# Nanobody variants against a RING-type domain-containing protein

Target, a RING-type domain-containing protein: MLELRPNCEACDKDLPPSATEACICSYECTFCRSCVENVLNNVCPNCGGGFTSRPVRPATAHRQNTSLQHQPASTKRVHTPYTLAELKAFSDSLKDIAPQAR

Starting binder, a 121-residue nanobody: QWQLVESGGGLVQAGGSLRLSCTASGRIDSIILMGWYRQTAGNEREWVAFILGKFLTEYADSVKGRFTISRDNAKNTVYLQMNSLKPEDTAVYYCARIDRWRGLEPEPVYWGQGTPVTVSS

Predicted starting complex, target first:
């Protein structure tokens, strides 16, 4: 099940479940749209893959046992272990290769 | 309209400490990359430290372990704590806002006026 993480790993911006600017890679590492575009150049620092917009989990249970109340978001904040220089070097190595060709 | 105002510079003996402040006229959101640069006479400005958000920091090798960059977004302020100062740290220190980092070098778009720091031997 998709884990809804509370923050951008790079800038630490809060990304509550309703945030439309949250992005995820295929391993669910979470960054804000601004960092994906301006710092990461669509290269996840943890796997090298591309990002997609994170889907929103409804607050209201429109079907039985499916909502933020039934499957709460994570409260565990994660921060990138990489320096800004390391993020830039890694993204520069892959940014010109389409994600599907990486 | 955007203004950055540095303060906290002055004269200090080698081994001493100073804390520089940079206050912005507008909001510094966590997505905004902020940094400190310094310039000695006859030279280009050189990078000292960057911060993105509260936790993601980077330092030039010459200051690593001695300088600490931090920010307080509620006060629209970025700090540079400078410890174990050396005469080689003598420079005018500039705060900068960097709106994009899409190449090998960050591109600062807003600069402060600078605060002079003199470290005597």
């Amino acid at each position: 099940m998709l884990e809804l993480r509370p923050n951008c790993e790079a800038c630490d911006k809060d990304l509550p479940p309703s945030a439309t600017e949250a992005c995820i890679c295929s391993y669910e590492c979470t960054f804000c749209r601004s960092c994906v575009e301006n710092v990461l150049n669509n290269v996840c620092p943890n796997c090298g893959g591309g990002f997609t917009s994170r889907p929103v989990r409804p607050a209201t249970a429109h079907r039985q046992n499916t909502s933020l109340q039934h499957q709460p978001a994570s409260t565990k904040r994660v921060h990138t272990p990489y320096t800004l220089a390391e993020l830039k070097a890694f993204s520069d190595s892959l940014k010109d290769i389409a994600p599907q060709a990486r | 309209q955007w203004q950055l105002v540095e303060s906290g510079g002055g004269l200090v003996q080698a081994g001493g400490s100073l804390r520089l402040s940079c206050t912005a006229s507008g909001r510094i959101d966590s997505i905004i990359l902020m940094g400190w640069y310094r310039q000695t006479a006859g030279n280009e400005r050189e990078w000292v430290a960057f911060i993105l958000g509260k936790f993601l920091t980077e330092y030039a090798d010459s200051v690593k372990g001695r300088f600490t960059i931090s920010r307080d977004n509620a006060k629209n302020t970025v700090y540079l704590q400078m410890n174990s100062l050396k005469p080689e740290d003598t420079a005018v220190y500039y705060c900068a806002r960097i709106d994009r980092w899409r190449g090998l070098e960050p591109e600062p778009v807003y600069w402060g006026q600078g605060t002079p720091v003199t470290v005597s031997s």

The site on the target combines loop residues Ala10 to Lys13, a largely helical stretch from Cys32 to Asn41, and a loop and helix spanning His79 to Lys88. The starting binder meets it through all three complementarity-determining regions (CDRs), with CDR2 bridging the first and last of these segments. Residues are numbered sequentially along each chain, without an antibody scheme.

All structures and outcomes here are computed predictions, untested by experiment. Each step mutates the current lead, the best design so far, and is compared with it.

## 1. Arg102 to Glu

After mutation of Arg102 to Glu, predicted affinity is about the same. In CDR3, the arginine hydrogen-bonds to the backbone of target Glu37, whereas the glutamate only grazes target Asn41. That bond appears dispensable, and the starting design remains the current lead.

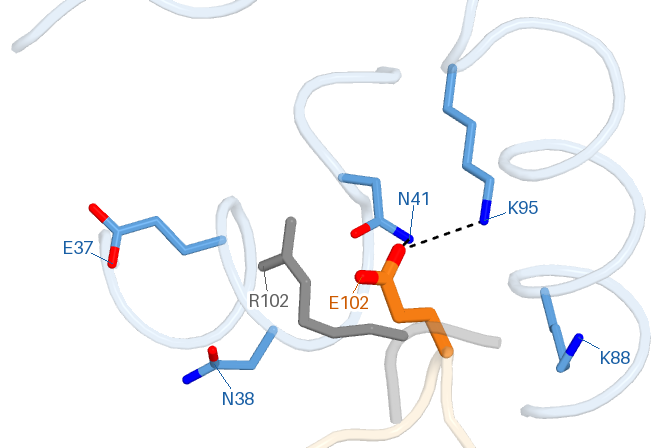
Arg102 to Glu, with the old side chain in gray, the new one in orange, and target Glu37, Asn38, Asn41, Lys88 and Lys95 in blue. Dashes in these pictures mark polar contacts in a single prediction; the text counts only contacts that most of the models share.

## 2. Leu56 to Phe

With Leu56 changed to Phe, the binder is predicted to underperform the current lead. This CDR2 leucine nestles among target Ala10, Thr80, Thr83, Leu84 and Leu87. The variant cannot be placed reliably, perhaps because a rigid aromatic ring is too large for that space, and it is dropped.

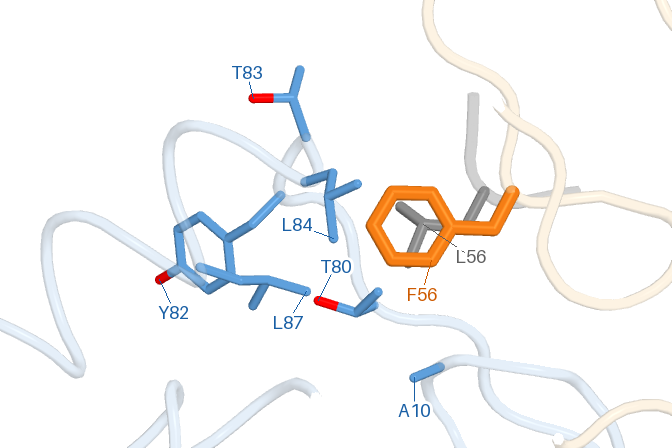
Leu56 to Phe, with target Ala10, Thr80, Thr83, Leu84 and Leu87.

## 3. Arg102 to Lys

Arg102 to Lys in the binder is expected to leave affinity intact. Lysine keeps the positive charge but loses the bond to target Glu37 and finds no lasting partner, again suggesting that this side chain contributes little. The current lead stands.

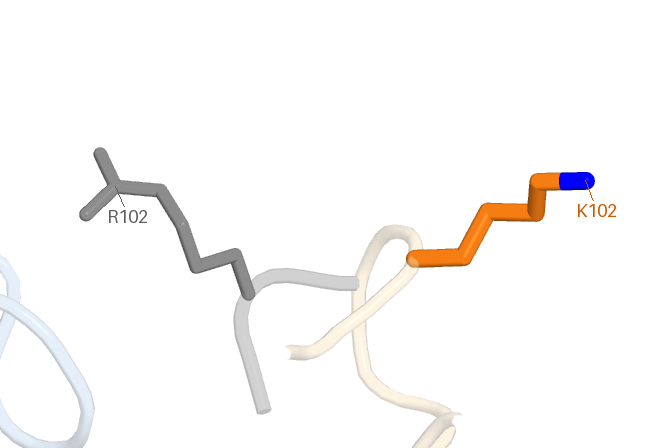
Arg102 to Lys, with the old binder laid onto the new pose.

## 4. Glu58 to Phe

After Glu58 becomes Phe, predicted affinity is far lower. The CDR2 glutamate hydrogen-bonds to target Thr83 and rests against Leu84 and Ala85. No dependable binding geometry emerges for the variant, which is discarded. Phenylalanine cannot supply that bond, and its bulk may add to the penalty.

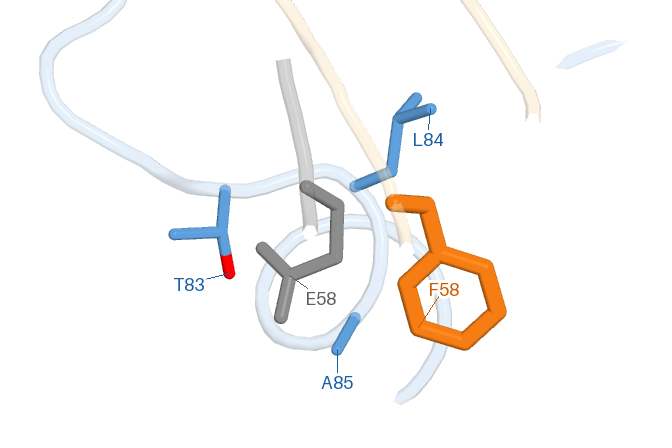
Glu58 to Phe, with target Thr83, Leu84 and Ala85.

## 5. Ser30 to Phe and Phe55 to Arg

With Ser30 to Phe and Phe55 to Arg, the modelled binder performs like the current lead, which is retained. Position 30 in CDR1 loses faint contact with target Cys11 and Lys13, while position 55 in CDR2 keeps target His79 but gives up Asp12. Binder Ile32 now meets target Ser34 and Cys35, as binder Ile31 leaves Ser34 and Glu58 loses its bond to target Thr83. These shifts may offset one another.

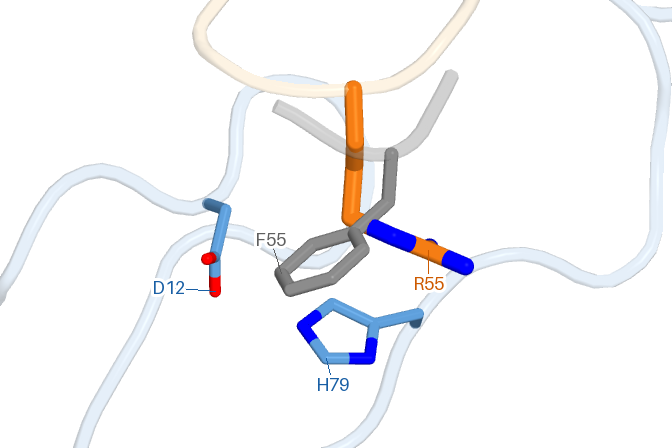
Phe55 to Arg, with target Asp12 and His79.

## 6. Gly53 to Met and Leu104 to His

Gly53 to Met with Leu104 to His is expected to lower affinity sharply. Beforehand, Gly53 in CDR2 just reaches target Cys11, and Leu104 in CDR3 brushes target Lys88 and Asp92. The variant's placement is uncertain, and it is set aside. Methionine may crowd a space that suits glycine, but the two effects cannot be separated.

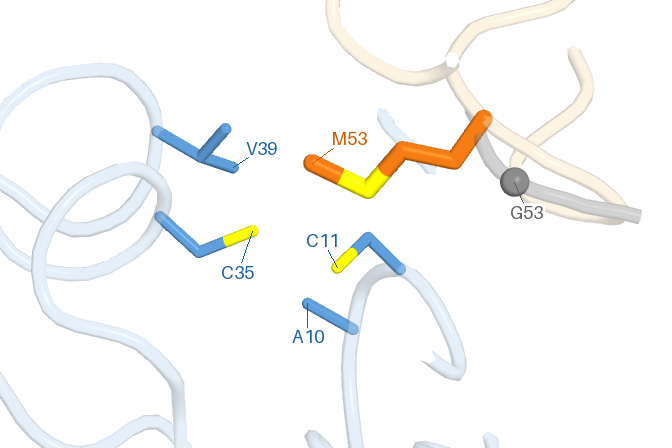
Gly53 to Met, with target Ala10, Cys11, Cys35 and Val39.

## 7. Ile31 to Arg and Phe55 to Ser

After Ile31 to Arg and Phe55 to Ser, computed affinity is lower. In the current lead, Ile31 of CDR1 lies against target Ser34, and Phe55 against target Asp12 and His79. The variant yields no trustworthy complex and is not kept. Arginine may be too long, or serine too small to replace the ring's packing.

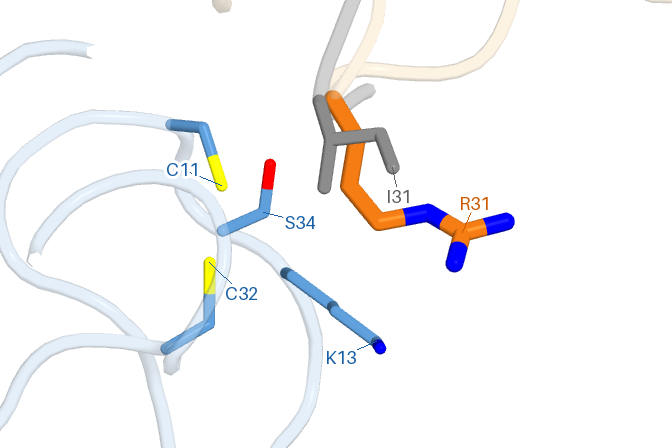
Ile31 to Arg, with target Cys11, Lys13, Cys32 and Ser34.

## 8. Ile31 to Ala

With Ile31 changed to Ala, the binder is predicted to outperform the current lead. Packing against target Ser34 gives way to light contact with Cys11, Cys32, Ser34 and Cys35. Binder Leu52 gains hydrophobic contact with target Cys35 and Val39, although Glu58 loses its bond to target Thr83. The smaller side chain plausibly lets CDR2 settle against the helix. Ala31 is carried forward.

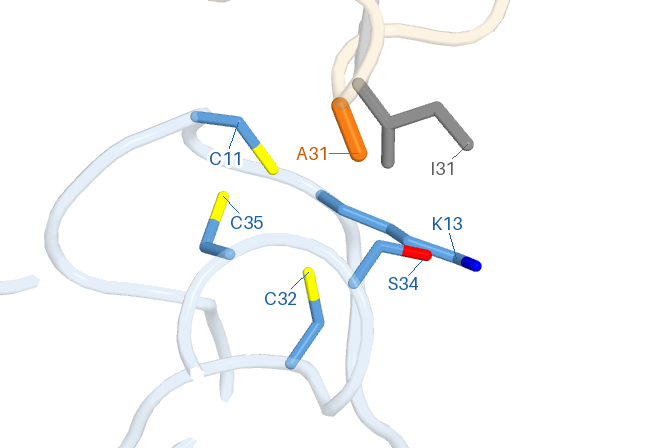
Ile31 to Ala, with target Cys11, Lys13, Cys32, Ser34 and Cys35.

## 9. Leu33 to Ile and Pro108 to Asp

Leu33 to Ile with Pro108 to Asp is expected to raise affinity. In CDR1, Leu33 skims target Leu84, and isoleucine skims Val39 as well. Position 108 in CDR3 has no stable target contact in either form. Binder Glu58 loses its packing against target Leu84, and Gly103 its backbone bond to target Lys88. The contacts do not explain the gain. Both mutations join the current lead.

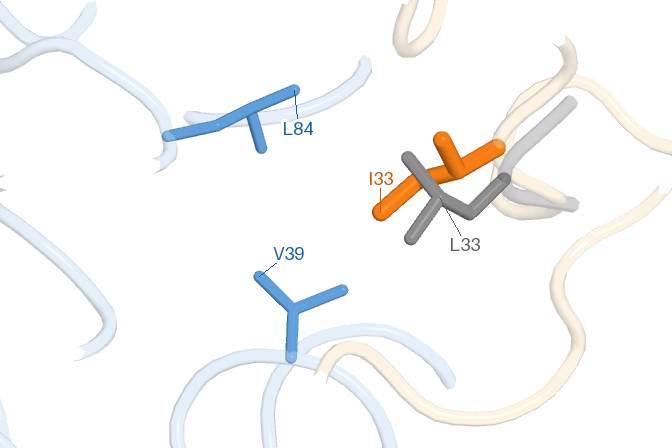
Leu33 to Ile, with target Val39 and Leu84.

## 10. Arg100 to Tyr and Trp101 to Gln

After Arg100 to Tyr and Trp101 to Gln in CDR3, predicted affinity is lower. Trp101 lies against target Val39, Leu84 and Lys88 and hydrogen-bonds to the backbones of Asn38 and Leu84. Glutamine offers only hydrogen bonds, to Asn41 and the Asn38 backbone.

Whereas Arg100 merely grazes target Asn38, Tyr100 takes over the tryptophan's packing partners and bonds to the Leu84 and Lys88 backbones. Binder Ala31 and Ile33 gain packing, while Leu52 loses target Cys35. Tyrosine seems an incomplete substitute for the neighbouring indole, and neither mutation is kept.

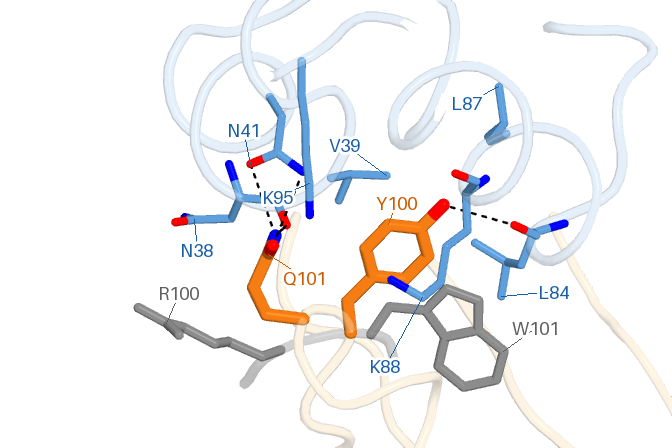
Arg100 to Tyr and Trp101 to Gln, with the old binder laid onto the new pose beside target Asn38, Val39, Asn41, Leu84 and Lys88.

## 11. Phe55 to Leu and Arg102 to Lys

With Phe55 to Leu and Arg102 to Lys, the modelled binder matches the current lead and does not replace it. Leucine preserves the packing against target Asp12 and His79, so an aromatic ring appears unnecessary. Arg102 by now only brushes target Lys88 and Lys95, and lysine brushes just Lys88.

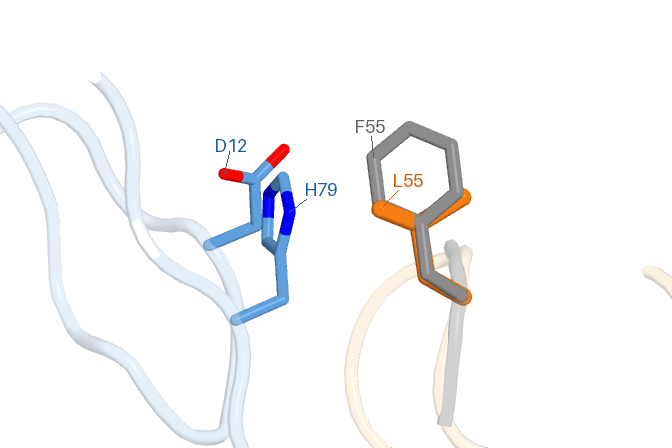
Phe55 to Leu, with target Asp12 and His79.

## 12. Glu58 to Val and Asp99 to Tyr

Glu58 to Val with Asp99 to Tyr is expected to lower affinity. In the current lead, Glu58 again hydrogen-bonds to target Thr83, and also to the Leu84 backbone, whereas valine simply rests against Leu84. Position 99 in CDR3 grazes target Asn38 either way. The lost bonds are the likelier cause, consistent with step 4, and the pair is dropped.

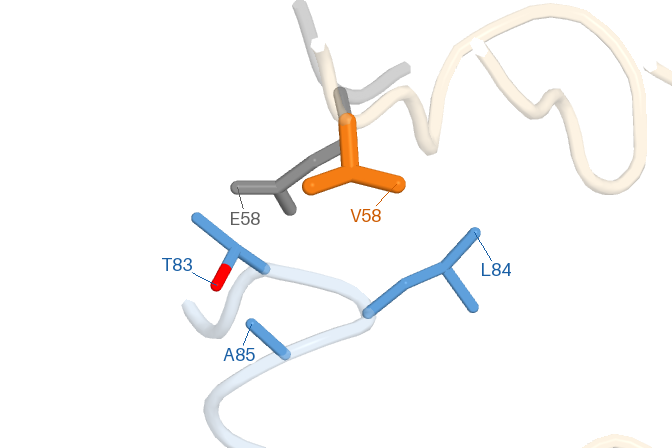
Glu58 to Val, with target Thr83, Leu84 and Ala85.

## 13. Ser30 to Leu and Phe55 to Ile

After Ser30 to Leu and Phe55 to Ile, computed affinity is essentially unchanged. Position 30 extends its packing from target Cys11 to include Lys13, while position 55 keeps target His79 but loses Asp12. Gain and loss may cancel, and the current lead stays.

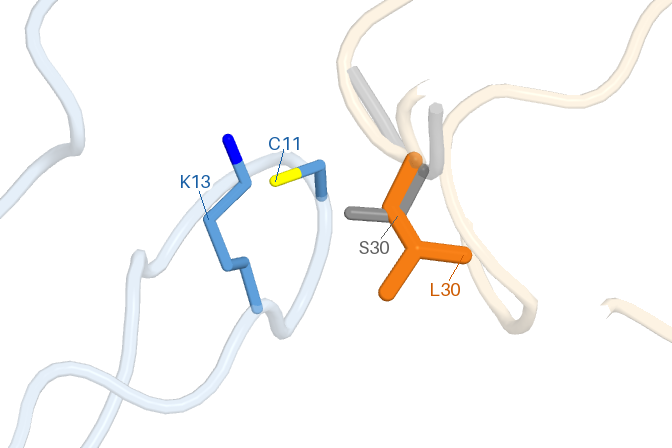
Ser30 to Leu, with target Cys11 and Lys13.

## 14. Gly103 to Ser

With Gly103 changed to Ser, the binder is predicted to perform like the current lead. This CDR3 glycine now has only marginal contact with target Lys88, and serine has none that persists, so little seems to be at stake. Glycine is retained.

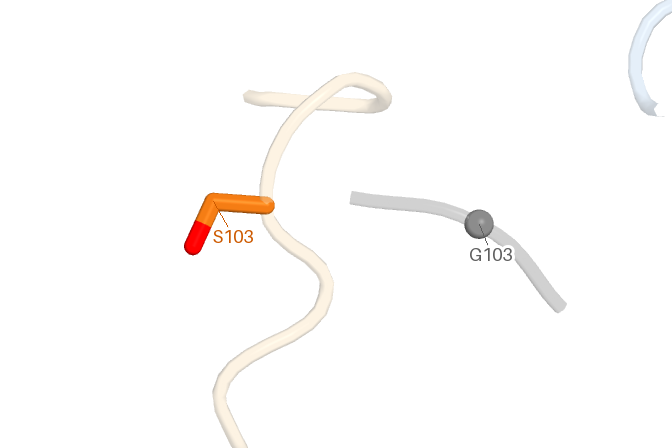
Gly103 to Ser, with the old binder laid onto the new pose.

## 15. Asp29 to Ile and Arg100 to Gln

Asp29 to Ile with Arg100 to Gln is expected to leave affinity about where it is. Position 29 in CDR1 loses a faint contact with target Lys13. Gln100 lies against target Asn38 and bonds to its backbone, where arginine only grazes it. The added contacts bring no evident net benefit, and the pair is not adopted.

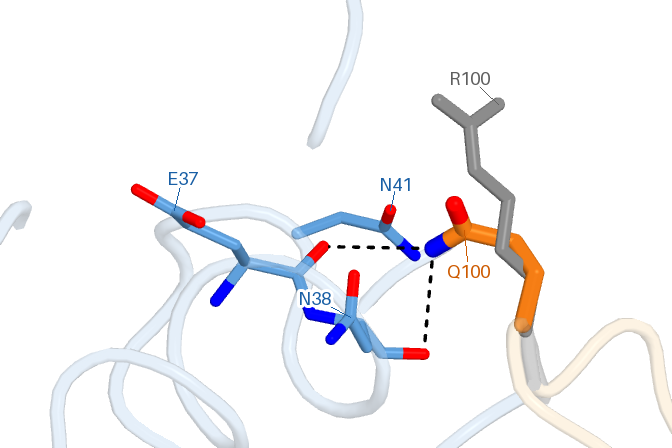
Arg100 to Gln, with target Glu37, Asn38 and Asn41.

## 16. Leu56 to Thr and Arg102 to Glu

After Leu56 to Thr and Arg102 to Glu, predicted affinity is higher. Threonine stays against target Thr80 and Leu84 and trades packing with Ala10 and Thr83 for a hydrogen bond to the Ala10 backbone. Binder Ile33 now sits against target Leu84, while Glu102, like the arginine, only brushes target Lys88. Because Glu102 alone is neutral in step 1, Thr56 is the likelier contributor, though that comparison uses an earlier design. Both mutations are kept.

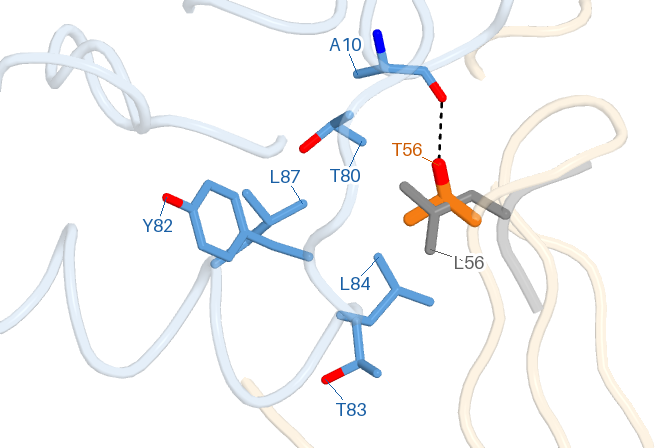
Leu56 to Thr, with target Ala10, Thr80, Thr83 and Leu84.

## The final design and the target's preferences

The design from step 16 is the best overall and is predicted to bind far better than the start. It carries Ile31 to Ala, Leu33 to Ile, Leu56 to Thr, Arg102 to Glu and Pro108 to Asp, and its interface is modelled with confidence.

Final binder: QWQLVESGGGLVQAGGSLRLSCTASGRIDSAIIMGWYRQTAGNEREWVAFILGKFTTEYADSVKGRFTISRDNAKNTVYLQMNSLKPEDTAVYYCARIDRWEGLEPEDVYWGQGTPVTVSS

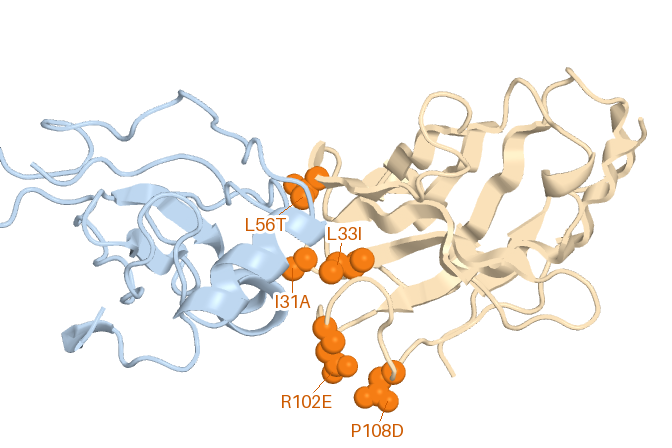
The final complex, with the target pale blue, the binder pale orange and side chains that differ from the start as orange spheres.

The predictions favor a hydrophobic centre in which binder Leu52 and Trp101 cover target Val39 and Leu84, with Ile33 also against Leu84. Polar contacts surround it: Glu58 bonds to target Thr83 and the Leu84 and Ala85 backbones, and a compact Thr56 to the target Ala10 backbone. Position 31 does best with a small side chain.

Binder Asp29 forms a salt bridge with target Lys13, and Arg100 bonds to the target Glu37 backbone, although replacing both is neutral in an earlier design. Positions 30, 102 and 103 tolerate the changes tried, and position 55 accepts several side chains that still reach target His79.

The predictions disfavor an aromatic ring at 56 and hydrophobic replacements for Glu58. On the weaker evidence of paired mutations, they also argue against replacing Trp101, combining Arg31 with Ser55, or combining Met53 with His104.